# Editing a minibinder against Csa5

The target is Csa5, an archaeal type I-A CRISPR-associated protein.

Target sequence: MNPENIKSISEVLAVLIAERDEYTYVDKLGYAPSRDLAIYYLREALRDLHSLIRSGSIEKRGVKELLRRIRFDRVERGLREISEIRDRKELREVTSLISSNALSLSASLIRESQEKEKGEE

Starting binder: MSSRFAREFLETDGNFLEDAEEAVDSDDPEFLRAMLRLAKIAYRQFKRHFRRFAKSEEDRKEFEEILKRFEEVLKELEEKLEEVKKREEER

In silico complex, binder last:
């Protein structure tokens, strides 16, 4: 599994956490879902992100900057790679990494937003 | 074999904890609440990673250190959020 594709998927989830307080996908990935269920959750997260982008409701500057850099082609490649994983241990490792990276990135985004607001006061 | 993945989780959760531990000093209840919620999810996920991936005694010791940091920061965030809420109610 290409680690850059894992990173791009995690960025999708982190935007939803930081901008919408949406933890559901990260939480469900932590329960080691089946391959098909993992793809279902990630497809739903991607759909929610596109809906959020179309709404124009993104307020946090750090989230806007991250969104400009997300490689959606890498997200799609990552989903295809996940669909080809046969080994349950590898699947568990990949979904756990995606979830852990998303939590860490979202914490950084939220803290960065807080520090920016303090500096402006 | 899974030692490489254990090291990646130790780094990722360590980076998370740095952000959460810094958040303890905030007086903003919305920020504290957001970080506390993230920390609860990350803690639950880390415990699963501990069971699944910490196989050597060396890895287990490092995971135990991270686990103690999670437990402490959760307690500190909960106490700080309550303190800040009480202060705002008295104003």
């Amino acid at each position: 599994m290409n680690p850059e594709n894992i990173k791009s998927i995690s960025e999708v989830l982190a935007v939803l956490i930081a901008e919408r307080d949406e933890y559901t996908y990260v939480d469900k990935l932590g329960y080691a879902p089946s391959r098909d269920l993992a793809i279902y959750y990630l497809r739903e997260a991607l759909r929610d992100l596109h809906s959020l982008i179309r709404s124009g409701s993104i307020e946090k500057r750090g989230v806007k900057e991250l969104l400009r850099r997300i490689r959606f082609d890498r997200v799609e490649r990552g989903l295809r790679e996940i669909s080809e994983i046969r080994d349950r241990k590898e699947l568990r490792e990949v979904t756990s990494l995606i979830s852990s990276n998303a939590l860490s990135l979202s914490a950084s985004l939220i803290r960065e937003s807080q520090e920016k607001e303090k500096g402006e006061e | 074999m899974s030692s490489r993945f254990a090291r990646e989780f130790l780094e990722t959760d360590g980076n998370f904890l740095e952000d959460a531990e810094e958040a303890v000093d905030s007086d903003d209840p919305e920020f504290l609440r957001a970080m506390l919620r993230l920390a609860k999810i990350a803690y639950r996920q880390f415990k699963r990673h501990f069971r699944r991936f910490a196989k050597s005694e060396e890895d287990r010791k490092e995971f135990e250190e991270i686990l103690k940091r999670f437990e402490e920061v959760l307690k500190e965030l909960e106490e700080k959020l309550e303190e800040v809420k009480k202060r705002e109610e008295e104003r």

All structures and effects on binding here are computed, judgments based on how a structure prediction model rates the interface, and none is measured.

## 1. F9P and F31M

The first mutant pairs F9P in helix 1 with F31M in helix 2, and predicted binding is about unchanged. F9 lies against the target's S96, L97 and S100, whereas proline only grazes S100. Methionine keeps F31's contacts with target I110 and Q114 but lets go of R111. New contacts from binder F5 and A6 may offset these losses. The starting design remains the parent.

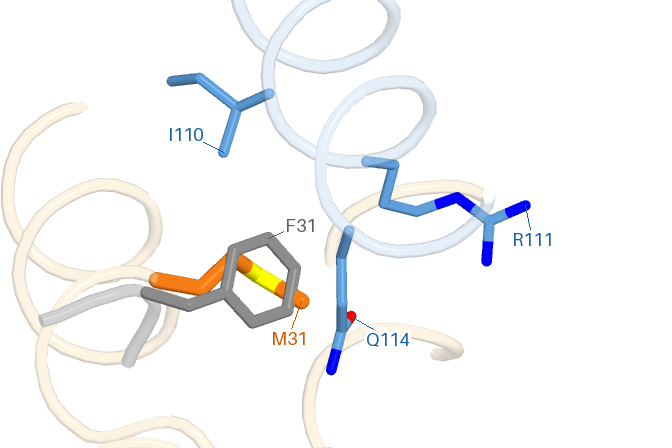
F31M beside target I110, R111 and Q114, with the old side chain gray, the new one orange and target residues blue. These views use one predicted model apiece and draw its polar contacts as dashes; the text follows the consensus of the predictions, so the two can differ.

## 2. F9L and Q45H

F9L with Q45H gives a predicted gain. Leucine touches only the target's L97. In helix 2, Q45 hydrogen-bonds to target S99, while the histidine ring settles against V26, D27 and G30. That broader footing could explain the gain, though the edits are not tested separately. Both carry forward into the new parent.

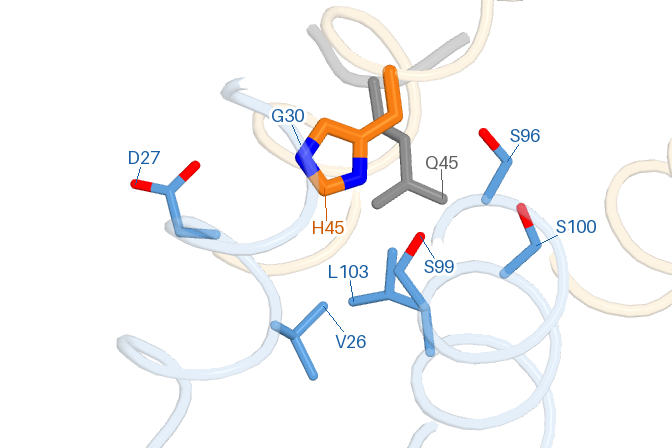
Q45H among target V26, D27, G30, S96, S99, S100 and L103.

## 3. H49N and F53Y

Two helix 2 edits, H49N and F53Y, make little predicted difference. Asparagine gives up histidine's hydrogen bond and close contact with target S96. Tyrosine also loses S96 but still rests on E93, as phenylalanine does. The S96 contacts seem dispensable, and the parent stays.

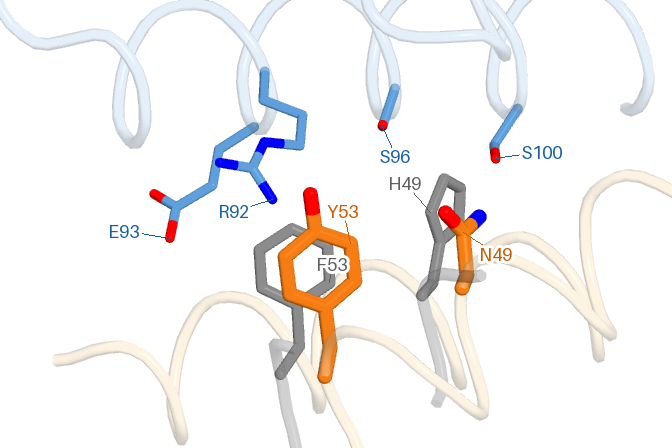
F53Y and H49N near target R92, E93, S96 and S100.

## 4. F5G and E8K

With F5G and E8K in helix 1, the design is less likely to bind, by the model. F5 covers the target's E93 and L97, while glycine hardly reaches E93. K8 leans on L97 more than the glutamate does, but probably cannot replace an aromatic ring. Glycine also tends to loosen helices.

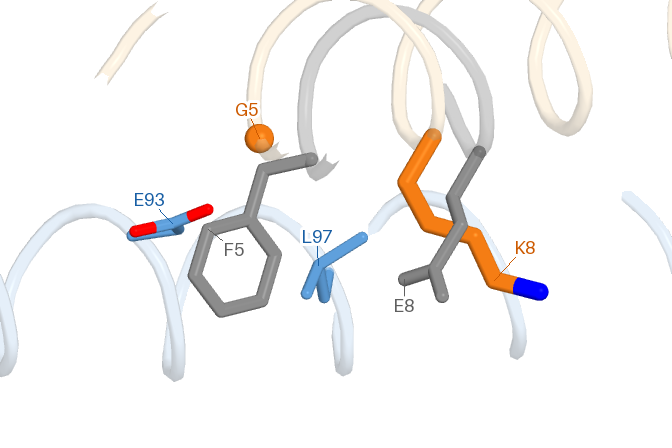
F5G and E8K beside target E93 and L97.

## 5. N15D, F16I and F31R

Combining N15D, F16I and F31R brings a large predicted loss. The model cannot place this mutant reliably, so only the old contacts are informative. N15 just brushes target S104, but F16 covers L103, S104 and A107, and F31 lies along I110, R111 and Q114. Isoleucine may underfill its site, and arginine would bring positive charge near the target's R111.

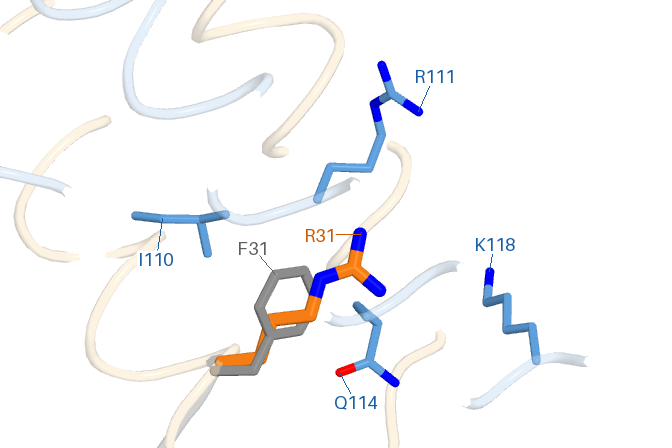
F31R near target I110, R111, Q114 and K118, with the mutant laid onto the parent's pose.

## 6. S2D, A42S and R44Y

S2D, A42S and R44Y together make binding much less likely, by the model, and leave the pose uncertain. In the parent, S2 hydrogen-bonds to target E93, A42 skims L103, and R44 forms a salt bridge with D27. Aspartate could repel E93, and tyrosine cannot supply arginine's charge. Either change might be costly.

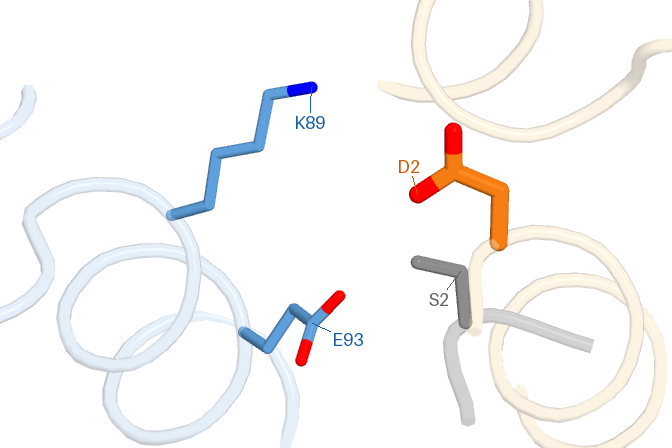
S2D near target K89 and E93.

## 7. F31L and I41N

The predicted loss from F31L and I41N, both in helix 2, is large. Leucine makes no lasting contact where F31 meets target I110, R111 and Q114. Asparagine leaves I41's site on target Y23 and L103 and hydrogen-bonds to T24. That bond appears to be a poor trade for the lost nonpolar contact.

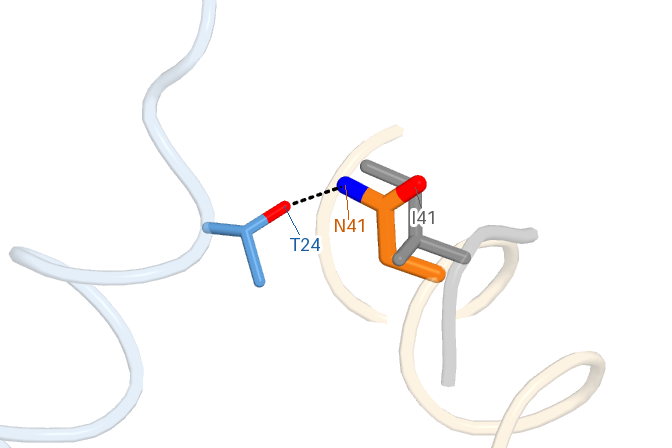
I41N near target T24, with the parent laid onto the new pose.

## 8. F31Y, L38H and R48Q

Next come F31Y, L38H and R48Q, for a steep predicted loss and no dependable pose. The parent's L38 nestles against target I17 and A107, a nonpolar setting that may reject histidine. Glutamine shortens R48, which reaches the target's G30 backbone and Y31, while tyrosine adds a hydroxyl to the ring facing I110. Their separate effects are unknown.

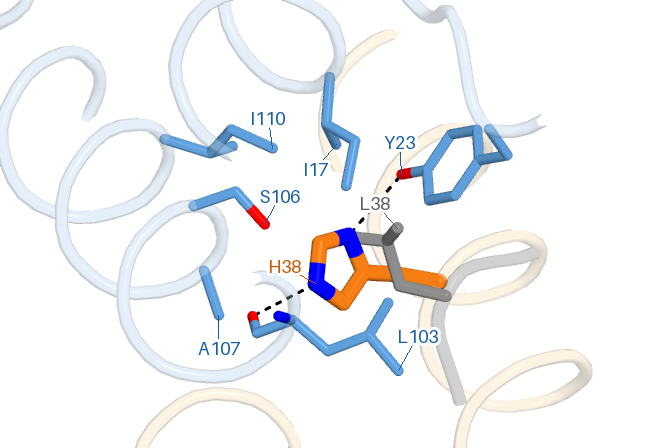
L38H among target I17, Y23, L103, S106, A107 and I110.

## 9. S2E, E8K and L9F

This mutant carries S2E, E8K and L9F, and is less likely to bind, by the model. Glutamate loses S2's hydrogen bond to target E93, and K8 again rests on L97. Phenylalanine at 9 regains target S96 and S100, while binder H45 slips off V26. More contact at positions 8 and 9 does not guarantee a better predicted interface.

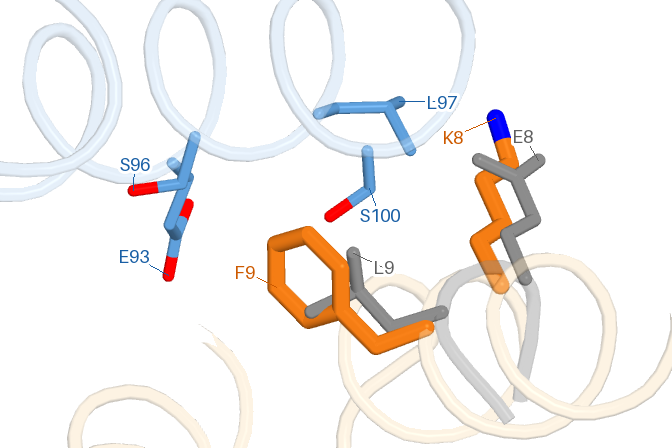
L9F and E8K near target E93, S96, L97 and S100.

## 10. L9T, T12F and D25A

L9T, T12F and D25A, all in helix 1, produce a predicted gain. Threonine at 9 keeps the contact with target L97. F12 gives up T12's hydrogen bond to target N101 but spreads across L97, S100, N101 and S104, plausibly burying more surface. Position 25 stays off the target, although its binder neighbor S26 gains a hydrogen bond to Q114. No edit earns sole credit, and all three join the parent.

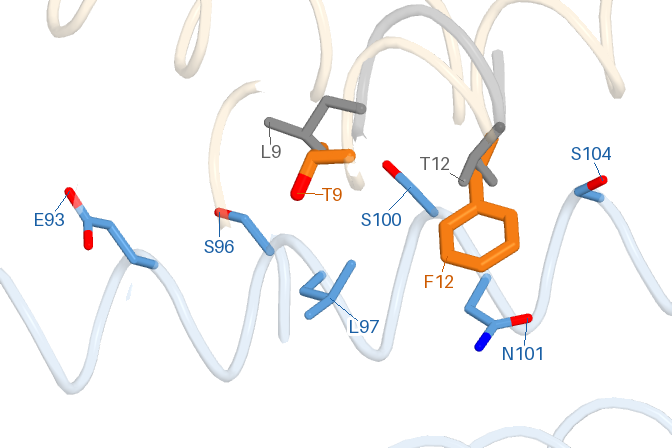
T12F and L9T beside target E93, S96, L97, S100, N101 and S104.

## 11. R52E and L74I

Predicted binding holds level with R52E and L74I. Glutamate turns helix 2's like-charge encounter with target R92 into a salt bridge, while position 74, in helix 3, stays clear of the target. However, binder R48 now sits near R92, and the S26 and H45 hydrogen bonds to target Q114 and D27 disappear. These shifts may cancel the benefit, and the parent is unchanged.

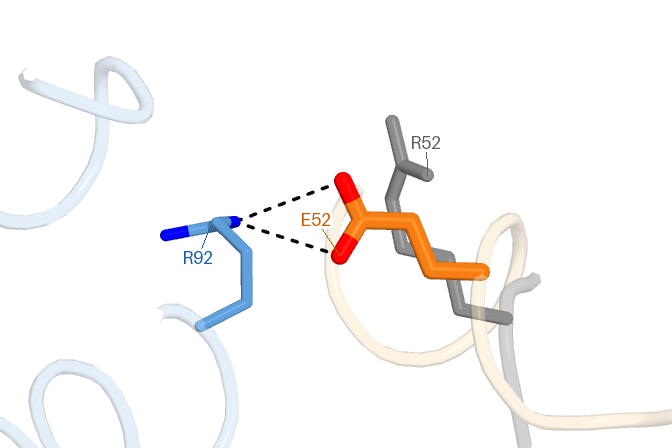
R52E facing target R92.

## 12. A34Q, I41K and H49N

A34Q, I41K and H49N in helix 2 cause a large predicted loss. Q34 gains contact with target I110, and N49 hydrogen-bonds to S96. Lysine at 41 keeps target Y23 and forms a salt bridge with D27, but abandons L103, as does binder F16. Since H49N was tolerated earlier, suspicion falls on the other edits, especially a charge replacing isoleucine beside L103.

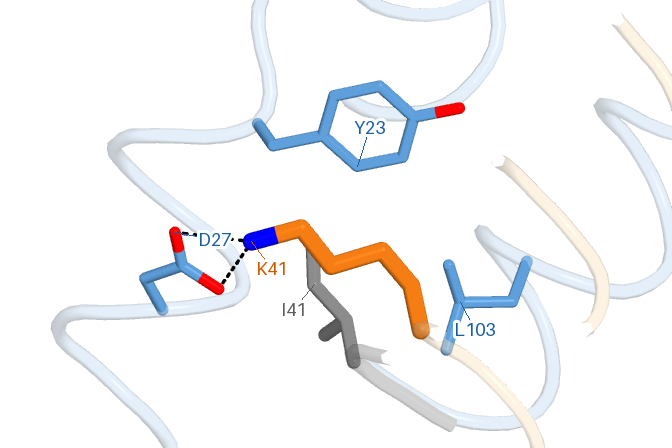
I41K beside target Y23, D27 and L103.

## 13. F12A, D19N and R37K

F12A, D19N and R37K leave the design about as likely to bind, by the model. Alanine covers less than F12, touching target S100 and making a backbone hydrogen bond to S104. N19 replaces the salt bridge to target R111 with a hydrogen bond and contacts A107 and S108. K37 keeps target Y23 but loses the salt bridge to D21. Neither those bridges nor the ring at 12 looks essential. The parent stays.

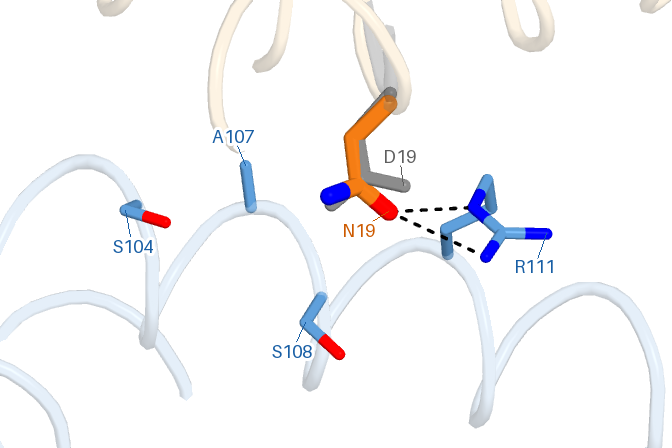
D19N near target S104, A107, S108 and R111.

## 14. I41V, R48M and R52Q

A predicted loss follows from I41V, R48M and R52Q. Valine holds target Y23 and L103 but no longer reaches D27. M48 shifts from target Y31 to G30, and Q52 stays against R92 without the like charge. Binder F16 and L38 also lose target L103 and I17, respectively, so a disturbed central fit may outweigh the relief from repulsion.

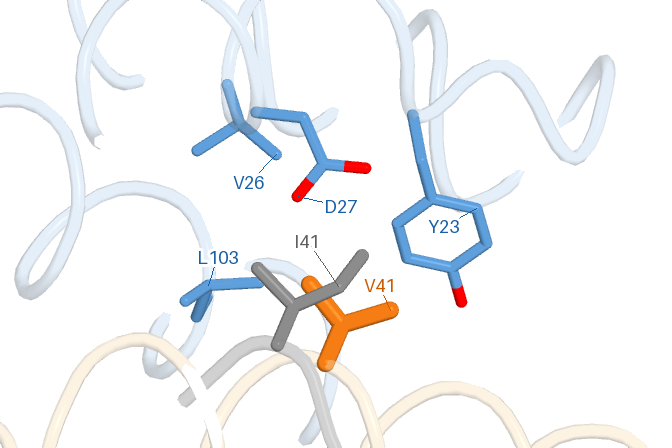
I41V beside target Y23, V26, D27 and L103.

## 15. T9F and D19E

After T9F and D19E, binding is less likely, by the model. F9 again reaches target S96 and S100, but binder F12 loses S104 and D13 loses its hydrogen bond to S100. E19 keeps the salt bridge to target R111 while dropping the hydrogen bond to the S108 backbone. The larger side chains may unsettle helix 1, though their effects cannot be separated.

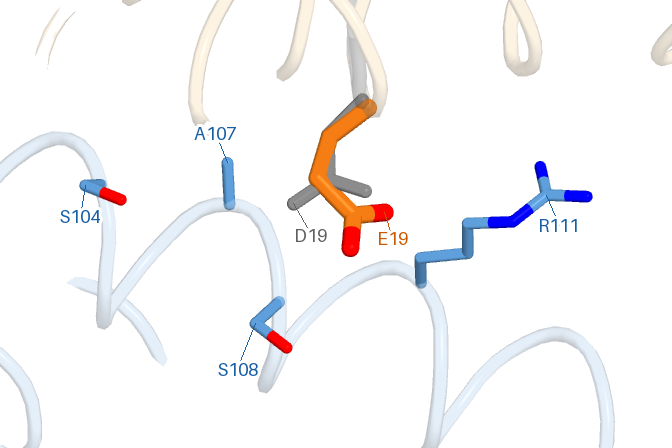
D19E near target S104, A107, S108 and R111.

## 16. R4K, F16K and F53R

R4K, F16K and F53R yield a large predicted loss, and the binder adopts a different pose. F16's site on target L103, S104 and A107 is vacated, with K16 instead bonding to Y40 and E44, close to the like-charged R47. Positions 4 and 53 lose their hold on target P3 and E93. The cost of burying lysine at the original site is a plausible reason for the move.

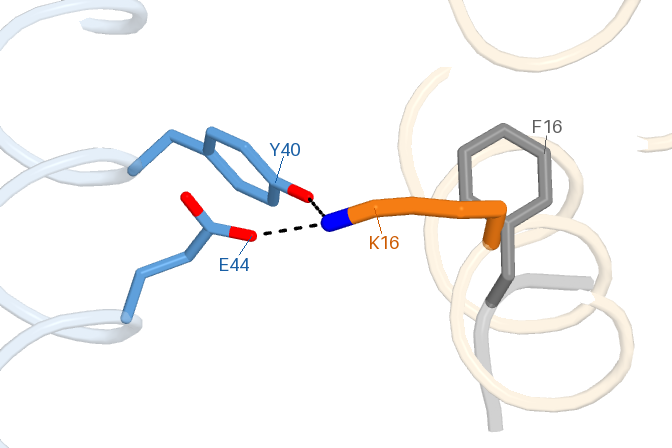
F16K near target Y40 and E44, with the parent laid onto the new pose.

## 17. R4L, F12Q and L38F

With R4L, F12Q and L38F, the model finds binding far less likely and settles on no trustworthy placement. The parent's R4 only skirts target P3, and F12, which spans L97 to S104, has already proved replaceable by alanine. That points tentatively to L38F, whose ring may crowd leucine's space by target I17 and L103.

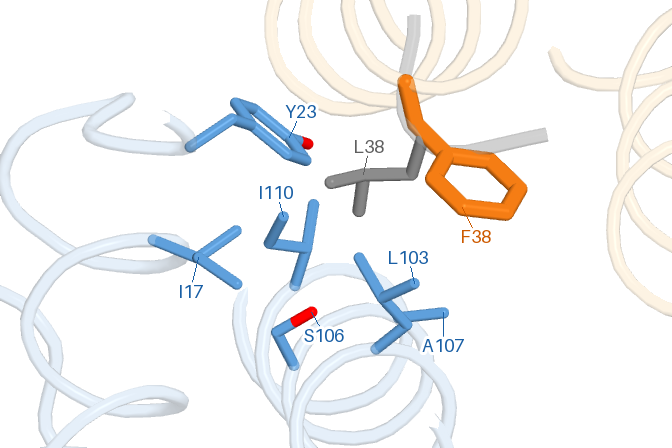
L38F among target I17, Y23, L103, S106, A107 and I110.

## 18. M35V and L38T

M35V and L38T also give a large predicted loss, with the pose unresolved. In the parent, M35 touches target A107 and L38 fits against I17 and L103. Both replacements are shorter and branch near the backbone, so they may leave gaps and weaken helix 2. Threonine also brings a hydroxyl to a nonpolar patch.

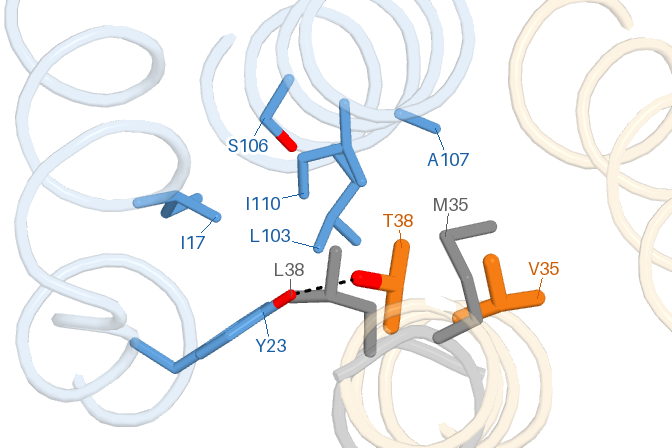
L38T and M35V among target I17, Y23, L103, S106, A107 and I110.

## What Csa5 wants from a binder

The best design is mutant 10, which differs from the start by F9T, T12F, D25A and Q45H. Its interface is confidently modelled, and it is predicted to be far more likely to bind than the starting design.

Final binder: MSSRFARETLEFDGNFLEDAEEAVASDDPEFLRAMLRLAKIAYRHFKRHFRRFAKSEEDRKEFEEILKRFEEVLKELEEKLEEVKKREEER

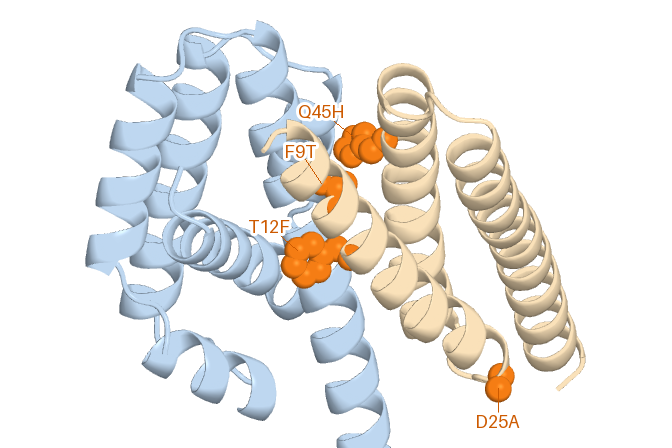
The final complex, with the target pale blue, the binder pale orange and side chains that differ from the start as orange spheres.

The predictions favor a nonpolar center, with binder F16, M35, L38 and I41 covering the target's I17, Y23, L103 and A107. Every mutant altering one of these does worse, although always with other edits present. Shape seems to matter as well as polarity, since leucine at 38 outperforms both larger and smaller replacements.

On either side, the model favors binder F5 over target E93 and L97, and F31 against I110, with methionine tolerated at 31. The predicted gains come with histidine at 45 beside target D27 and G30, and with a smaller residue at 9, finally threonine paired with F12, though alanine at 12 is tolerated. Binder R44, salt-bridged to target D27, and R48, against Y31, also look worth keeping.

Binder positions 19, 37, 49, 52 and 53 each accept at least one substitution with little predicted change. What the predictions disfavor is putting polar or charged side chains into the nonpolar center, even when they find a new hydrogen bond or salt bridge.